Interviewer: What chemical problem does this site pose?

Designer: The target is a PAS fold-4 domain-containing protein from Hyphomicrobiales. The site mixes hydrophobic and charged side chains across helices, strands and loops, so a binder has to cover greasy surface without stranding polar groups away from water. All the structures and binding changes here are a computational model's predictions, not observations.

Interviewer: Here is the target sequence, which may be one domain of the protein: MEWPAHLKSAVSLMLPAKAQIVLFWGPEFVALYNDAYAPTIGQKHPRALGRPARENWAELWDDLEPLLQRVLDTGETVFAKDRPFYIERHGYPETVYFDISYSPVQNEAGEIGGVLCIVSETTERVVAQERQRLLAREANHRARICLPSSTASSI

And here is the starting design, a 66-residue minibinder: SPKFSWLGLMMLVQDLLPSPGEEFKEKFNDIMEKYKDPKDALEYIKDVLEDNGQYKYVKIVEKYLQ

Structure prediction before any mutation:
């Protein structure tokens, strides 16, 4: 059976895009993703392409599947900034952060065929912001320690 | 480019070859594991099409190889 027209259209649109895009198609959430997205899953690429997402997003499936199913069931976009995910894309666990937009892709009959996921990793920004907060707290702590009423320099 | 990405190659195969069912998807996944470069996989697919007399599809694949 040929791919439905709205699947072909979505894939054609995402192919040249520089945005990180993965499409989870059908009830098995078959993963179709562009080149910009491929580094997001590390060494799981290229085997993950065209397979049910449960096989290659297994370590985060309990978190991811409810979000995808909500889009399929309701047609409402799931949107979040700096959302944490646990992943094992390089053979070890890591926490990463993403801005996410999960939206429905409708077929010609108005039925939702899949979930179009546009993502942008924000891990470095989130980690850098936390590091800056910790450094600022340490500087403020040191300043409070150095404010006695005496002239002693022993503190 | 789109013509040398795995997704682009999958779309080409799906759109240009008759009846890509579950059996064909498994064979395509085997090709993705065998070849690191989608261009090499496309060359292999062209050779298979030639061997099976699918010459109109060979011409289409040749355009993608340029």
């Amino acid at each position: 059976m040929e791919w439905p027209a709205h699947l072909k259209s979505a894939v054609s649109l995402m192919l040249p895009a520089k945005a990180q895009i993965v499409l989870f198609w059908g009830p098995e959430f078959v993963a179709l993703y562009n080149d910009a997205y491929a580094p997001t899953i590390g060494q799981k690429h290229p085997r993950a392409l065209g397979r049910p997402a449960r096989e290659n997003w297994a370590e985060l499936w309990d978190d991811l599947e409810p979000l995808l199913q909500r889009v399929l069931d309701t047609g409402e976009t799931v949107f979040a900034k700096d959302r944490p995910f646990y992943i094992e894309r390089h053979g070890y666990p890591e926490t990463v952060y993403f801005d996410i937009s999960y939206s429905p892709v409708q077929n010609e009959a108005g039925e939702i065929g899949g979930v179009l996921c546009i993502v942008s990793e924000t891990t470095e920004r989130v980690v850098a912001q936390e590091r800056q907060r910790l450094l600022a707290r340490e500087a403020n702590h040191r300043a409070r320690i150095c404010l006695p009423s005496s002239t002693a320099s022993s503190i | 480019s789109p013509k040398f990405s795995w997704l682009g190659l999958m779309m080409l195969v799906q759109d240009l070859l008759p009846s890509p069912g579950e059996e064909f998807k498994e064979k395509f996944n085997d090709i993705m594991e065998k070849y690191k470069d989608p261009k090499d996989a496309l060359e292999y697919i062209k050779d298979v099409l030639e061997d099976n007399g699918q010459y109109k599809y060979v011409k289409i694949v040749e355009k993608y190889l340029q």

Every mutation is in the binder. What does the mutant with P2K, D15E and N29D do?

Designer: Predicted affinity decreases. The mutations add a positive charge to the opening loop, lengthen an acid in helix 1 and add an acid to helix 2. Neither the start nor the mutant settles into a reliable position on the target, so contacts can't explain the loss, and any reasons are tentative.

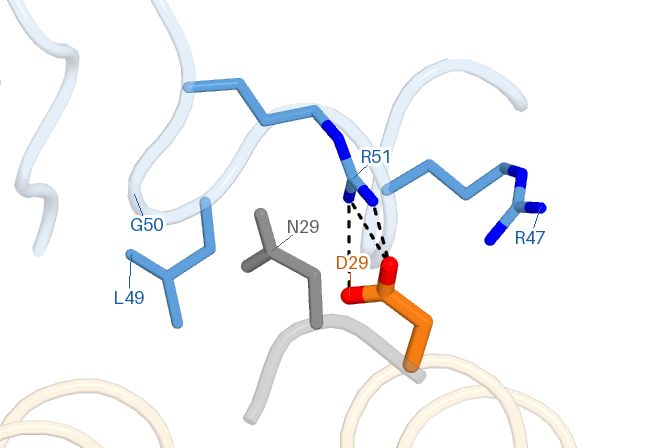
N29D near target R47, L49, G50 and R51, with the old side chain in gray, the new one in orange and target residues in blue. Each close-up shows one of several predicted models, with close polar atoms joined by dashes; only those that persist from model to model count as bonds in the text.

Interviewer: What about Q14I, D15E and N29T?

Designer: They are predicted to destabilize the complex, and the placement stays uncertain. Isoleucine and threonine both branch close to the backbone, which can be awkward in helices 1 and 2. The start remains the running best.

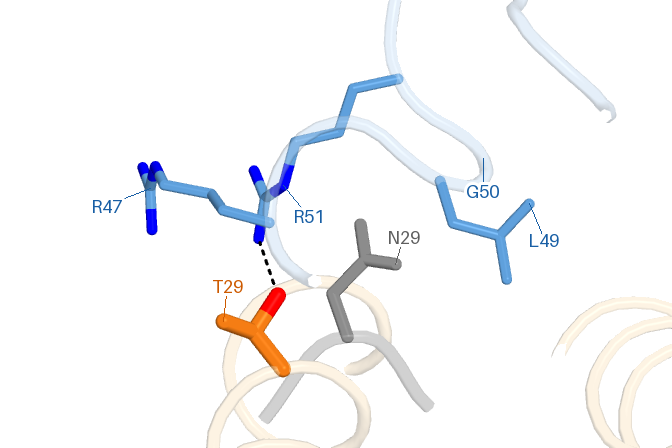
N29T, with target R47, L49, G50 and R51.

Interviewer: And S5Y, D15P and M32G?

Designer: Predicted affinity decreases, with no dependable binding mode. Besides the added ring in the opening loop, helix 1 receives a proline, which lacks a backbone hydrogen-bond donor, and helix 2 a flexible glycine. Either could weaken the fold.

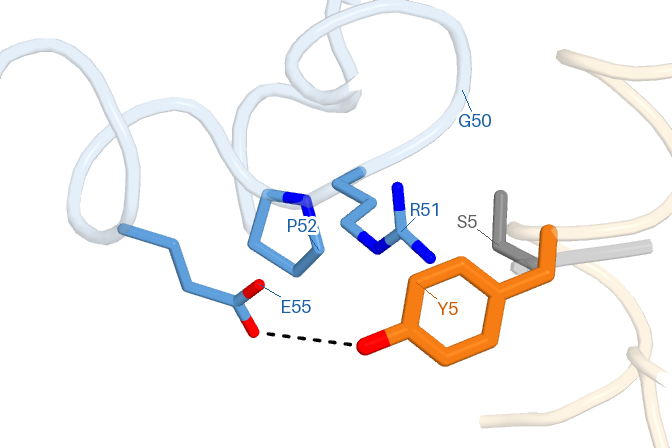
S5Y, with the old binder laid onto the new pose, near target G50, R51, P52 and E55.

Interviewer: How do L7M, D15E and E33D fare?

Designer: This mutant is predicted to destabilize the complex. The two helix 1 mutations and the one in helix 2 all keep their chemical class while changing shape or reach. The interface is too uncertain to say which matters.

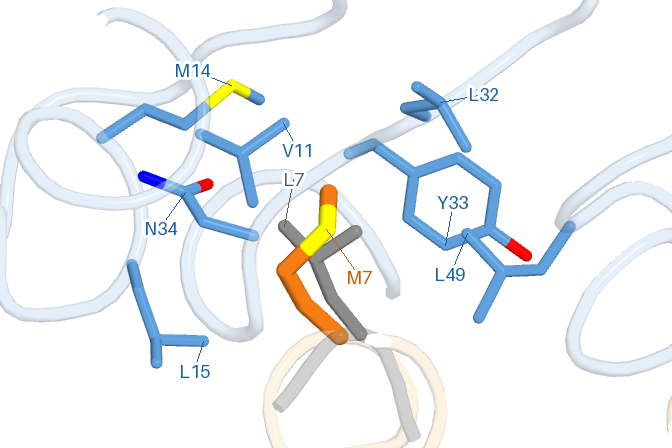
L7M among target V11, M14, L15, L32 and L49.

Interviewer: Suppose we take L9V, Q14L and P20K.

Designer: Then predicted affinity decreases. Helix 1 has one hydrophobic side chain shortened and an amide made hydrophobic, while a loop loses a rigid proline. No clear docking emerges to account for the result.

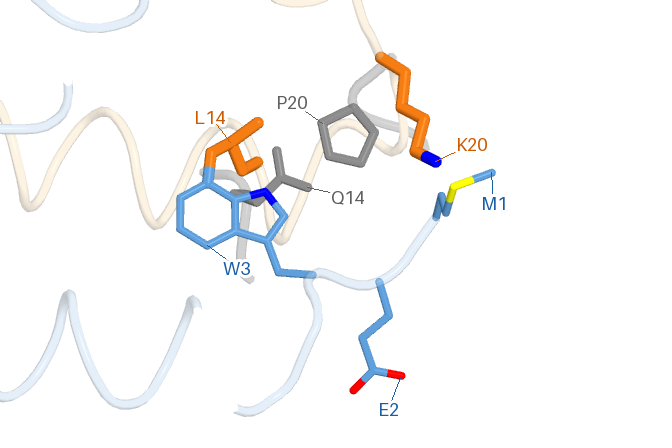
Q14L and P20K, with target M1, E2 and W3.

Interviewer: What happens with M10S, Q14R and E33K?

Designer: The prediction is a less stable complex, still without a trustworthy pose. Helix 1 loses hydrophobic bulk and gains a positive charge, and a charge in helix 2 is reversed. That might suit a site containing arginines and lysine poorly.

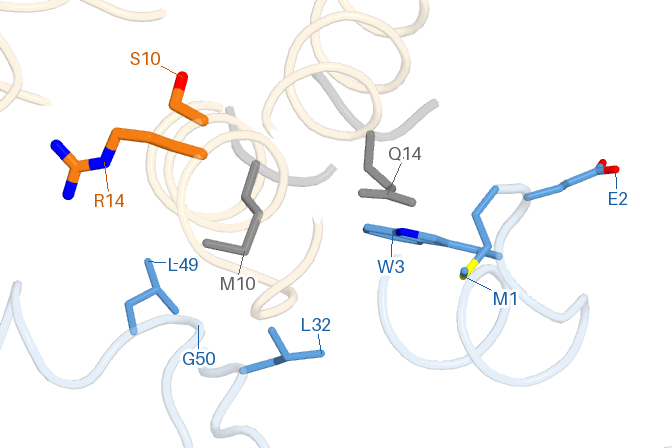
M10S and Q14R, with target W3, L32, L49 and G50.

Interviewer: And L7Q, G8L and M11F, all in helix 1?

Designer: Predicted affinity decreases. One position turns polar and two grow bulkier, which could disturb how the helix packs, either within the binder or against the target. The model offers no firm arrangement to check that against.

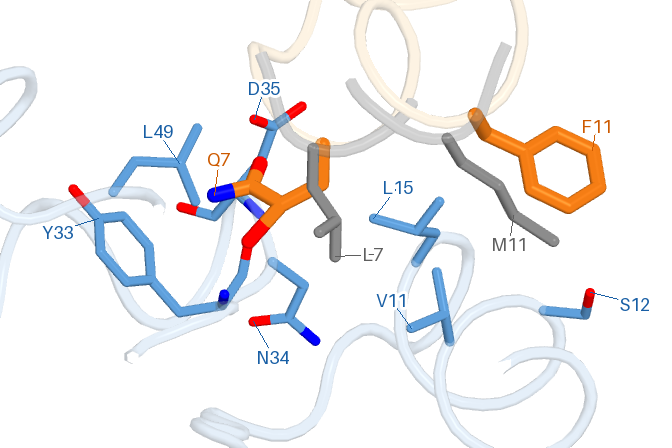
L7Q and M11F, with target V11, S12, L15, N34 and L49.

Interviewer: What do Q14L, P20N and E33L give?

Designer: A decrease in predicted affinity. Leucines replace polar residues in helices 1 and 2, and the loop becomes more flexible. Hydrophobic surface helps only if it finds something to cover, and no definite interface appears.

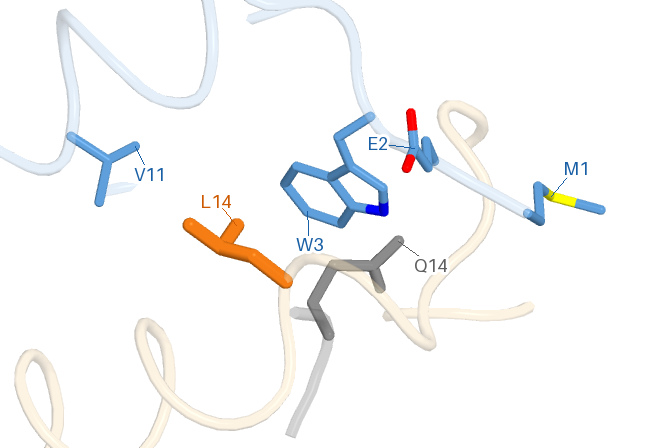
Q14L beside target M1, E2, W3 and V11.

Interviewer: How about P2V, W6V and E33Q?

Designer: Together they are predicted to destabilize the complex. The opening loop loses a proline, helix 1 a large aromatic ring and helix 2 a charge. Losing the ring could cost packing, but the binder's position is unresolved.

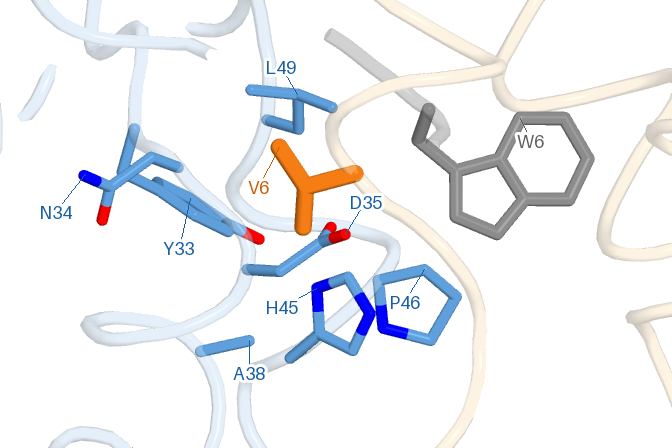
W6V near target D35, H45, P46 and L49.

Interviewer: And M10A, Q14L and M32I?

Designer: Predicted affinity decreases here too. Flexible methionines in helices 1 and 2 give way to a small side chain and a branched one, and position 14 loses its amide. There are no dependable contacts to supply a cause.

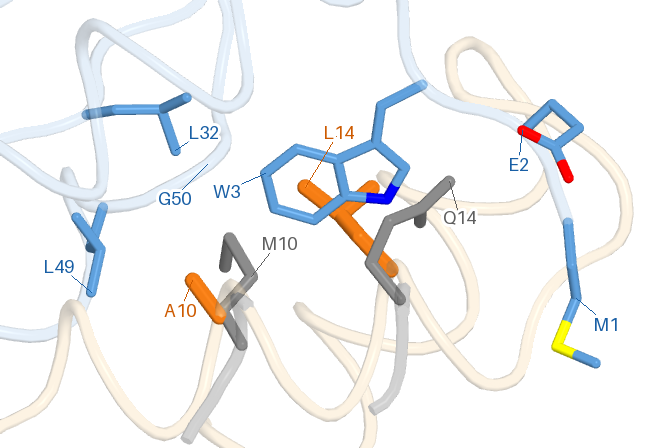
M10A and Q14L, with target W3, L32, L49 and G50.

Interviewer: What comes of L7I, M10Y and Q14V?

Designer: The complex is predicted to be destabilized, and its geometry stays in doubt. Two beta-branched residues and a rigid ring reshape one face of helix 1, perhaps at a cost to the helix itself. The running best is still the start.

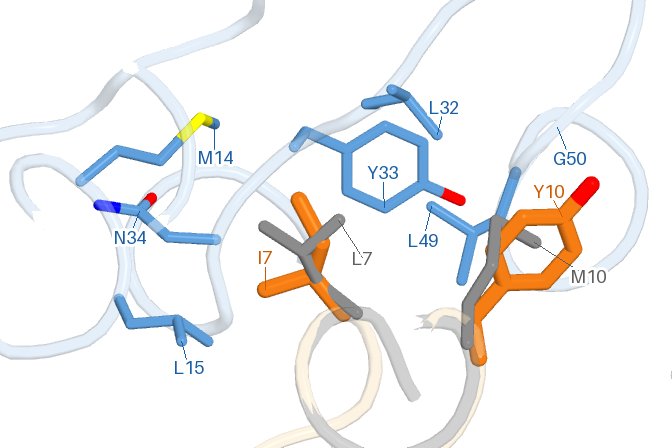
L7I and M10Y, with target M14, L15, L32, L49 and G50.

Interviewer: What about P18G, P38D and N52D?

Designer: Predicted affinity increases greatly, and the binder now takes a defined position. This becomes the running best, carrying all three mutations forward. They lie at the end of helix 1, in a loop and in helix 3.

Interviewer: What do the new residues touch?

Designer: None holds a steady contact with the target, so direct contacts don't explain the gain. Removing two prolines may let the helices settle differently, and added negative charge may suit the target's arginines. Both ideas are inferences, and no single mutation can take the credit.

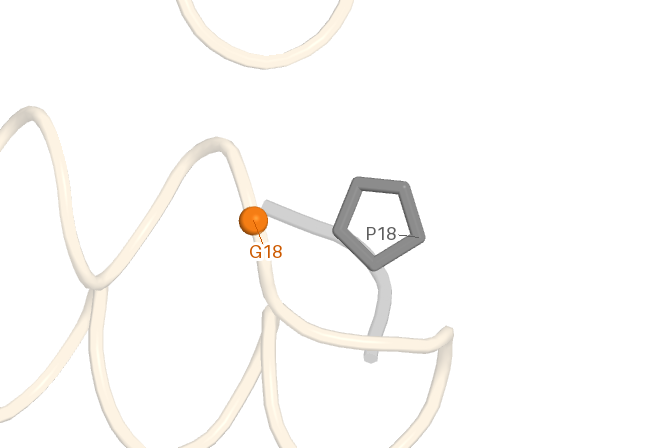
P18G, with the old binder laid onto the new pose and no target residue close enough to be drawn.

Interviewer: On that background, what do W6Y, E43Y and Y44I do?

Designer: They are predicted to stabilize the complex, and all three enter the running best. In helix 1, binder W6 lies against target H45, P46 and L49, with a hydrogen bond to H45 and a backbone hydrogen bond to target D35. Its replacement, Y6, keeps only the packing on P46. In helix 3, binder Y44 covers target P46 and L49 and bonds to the L49 backbone, whereas I44 just grazes that leucine.

Interviewer: Those sound like losses. What offsets them?

Designer: Binder Y43 rests on target R47, where E43 has no lasting contact, and an aromatic ring can pack well along an arginine. Binder S5 gains a hydrogen bond to target D35, and binder L7 trades target L32 for N34 and L49. Binder D51 does lose its salt bridges to target R47 and R51. My inference is that smaller residues at 6 and 44 let helix 1 seat better, though the three effects aren't separated.

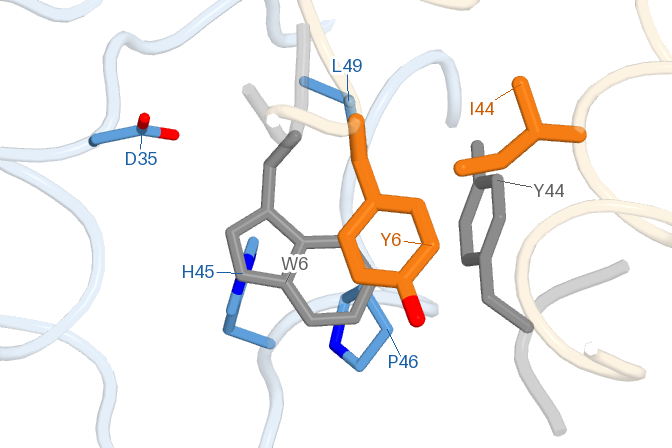
W6Y and Y44I, with target D35, H45, P46 and L49.

Interviewer: What happens with Y6W, Q14L and V48F?

Designer: Predicted affinity is essentially unchanged, so the running best stays. Binder W6 recovers its hydrogen bonds and broader packing. Binder L14 still touches target W3 but lacks the amide with which Q14 bonds to that residue's backbone. In helix 3, F48 reaches target G50 and R51, while V48 has no steady partner.

The pose also shifts. Binder L7 and M11 pick up target L32, but binder S5 loses target D35, L7 leaves target L49, and binder M10 leaves target W3. Gains and losses appear to cancel.

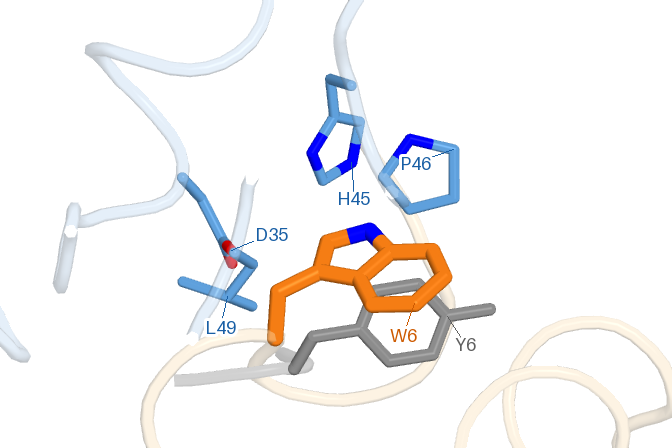
Y6W, with target D35, H45, P46 and L49.

Interviewer: And Q14L and V48F with I44Y?

Designer: Predicted affinity decreases sharply. Binder L14 again lacks the backbone bond to target W3, and F48 again meets target G50 and R51. Binder Y44 regains its packing on target P46 and L49 and its backbone bond, and binder D51 pairs with target R47. However, binder S5 loses target D35, and binder L7 slips from target N34 and L49 to L32.

The previous mutant shares Q14L and V48F, which points to the pairing at 6 and 44. In this background, two tyrosines seem to fit much less well than W6 with I44, though the contacts don't fully explain the size of the drop.

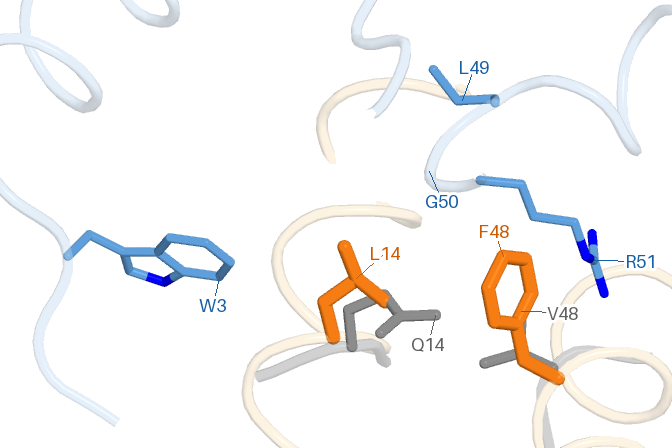
Q14L and V48F, with the old binder laid onto the new pose, near target W3, L49, G50 and R51.

Interviewer: How do L7M, Q14P and L17M fare?

Designer: They are predicted to destabilize the complex severely, and no reliable pose survives. All three sit at helix 1 contacts. In the running best, L7 nestles among target V11, M14, L15, N34 and L49, Q14 bonds to target W3, and L17 touches target E2. Proline removes the amide and may kink the helix, but the methionines could contribute too.

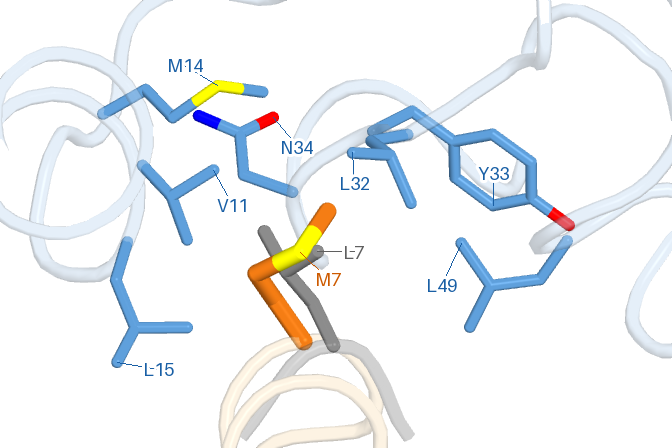
L7M among target V11, M14, L15, N34 and L49.

Interviewer: What about Y6F, M11Y and D51E?

Designer: There is a large decrease in predicted affinity. Binder F6 adds target H45 to its P46 contact. Binder M11 touches target V11 and S12, and Y11 spreads further, onto target W3, K8 and L15. Binder E51 keeps the backbone-to-backbone bond with target M1 but loses the additional bond that D51 makes.

Meanwhile, binder L7 exchanges target L49 for Y33, binder M10 loses target G50, and binder L17 loses target E2. The bulky Y11 may lever helix 1 out of place, and glutamate may be too long for the bond at 51.

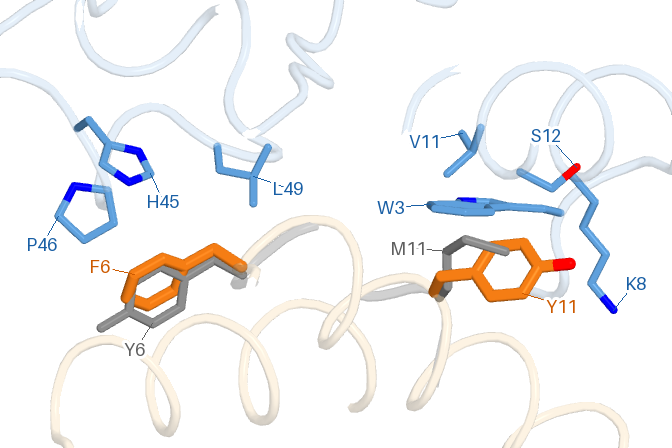
M11Y and Y6F, with target W3, K8, V11, S12, H45 and P46.

Interviewer: And Y6D, I44V and D51A?

Designer: Predicted affinity decreases steeply, and the binder's placement becomes uncertain. Aspartate puts a charge where a ring covers target P46, valine shortens a side chain that only brushes target L49, and alanine can't make a side-chain bond to target M1. Any of these could contribute.

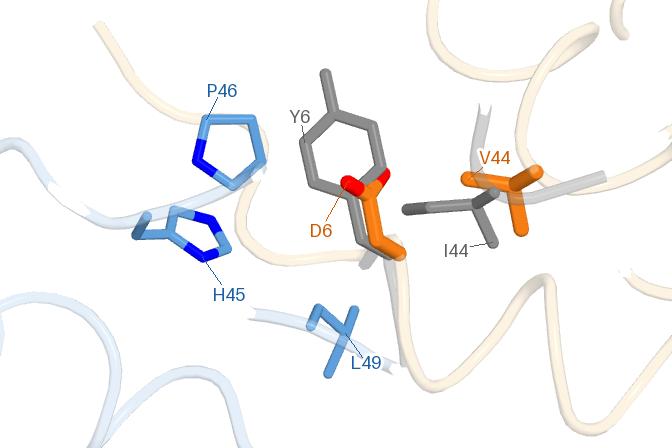
Y6D and I44V, with target H45, P46 and L49.

Interviewer: What do L7N, Q14N and L17E do?

Designer: The mutant is predicted to destabilize the complex greatly, leaving no well-defined interface. Binder N7 brings an amide to a mostly hydrophobic patch, N14 may be too short to reach the backbone of target W3, and E17 puts an acid where leucine meets target E2. Each is a plausible cost, and the running best stands.

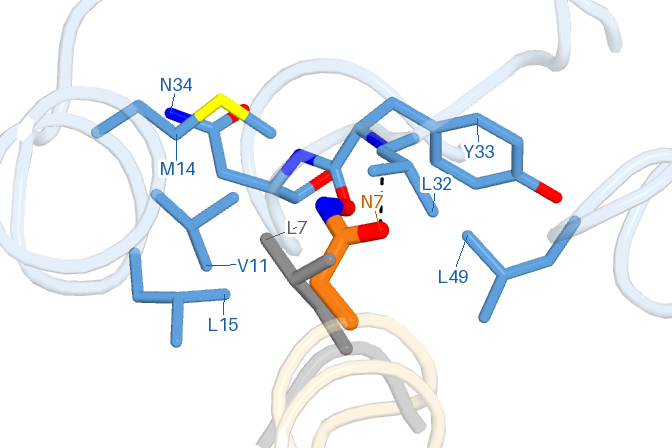
L7N among target V11, M14, L15, N34 and L49.

Interviewer: Which design is best overall?

Designer: The one combining P18G, P38D and N52D with W6Y, E43Y and Y44I. Its predicted affinity is far above the start's, and its interface is modelled with confidence.

Its sequence is: SPKFSYLGLMMLVQDLLGSPGEEFKEKFNDIMEKYKDDKDALYIIKDVLEDDGQYKYVKIVEKYLQ

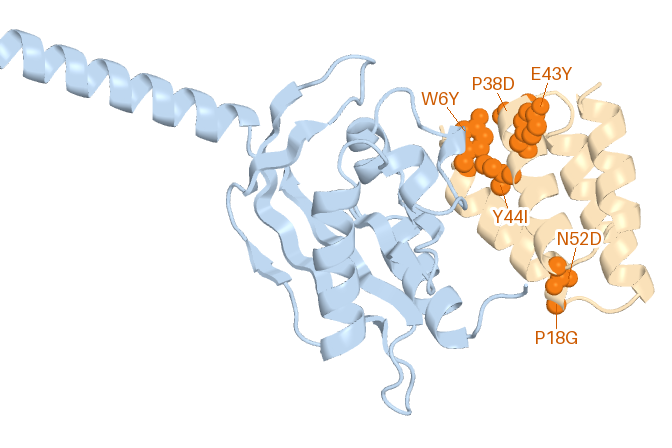
The whole final complex, with the target in pale blue, the binder in pale orange and side chains that differ from the start as orange spheres.

Interviewer: So what does this target want from a binder?

Designer: The predictions favor a hydrophobic face on helix 1. Binder L7 fills the patch around target V11, M14, L15 and L49, binder M10 covers target W3, L32, L49 and G50, and binder M11 lies on target V11 and S12. Around that face, they favor an aromatic at 6 against target P46, serine at 5 bonding to target D35, glutamine at 14 reaching the backbone of target W3, and leucine at 17 beside target E2.

On helix 3, the favored arrangement has Y43 against target R47, a modest hydrophobic side chain at 44, and aspartates. Binder D40 touches target P46, binder D47 forms a salt bridge with target R51, and binder D51 and D52 meet target M1.

Since the mutations come in groups, the warnings are provisional. The predictions disfavor proline in the middle of helix 1, polar replacements at 7, acids at 6 or 17, a bulky ring at 11, tyrosines at both 6 and 44, and loss of the aspartate at 51. Extra contacts at one position don't ensure higher predicted affinity, especially when helix 1 gives up its own contacts in exchange.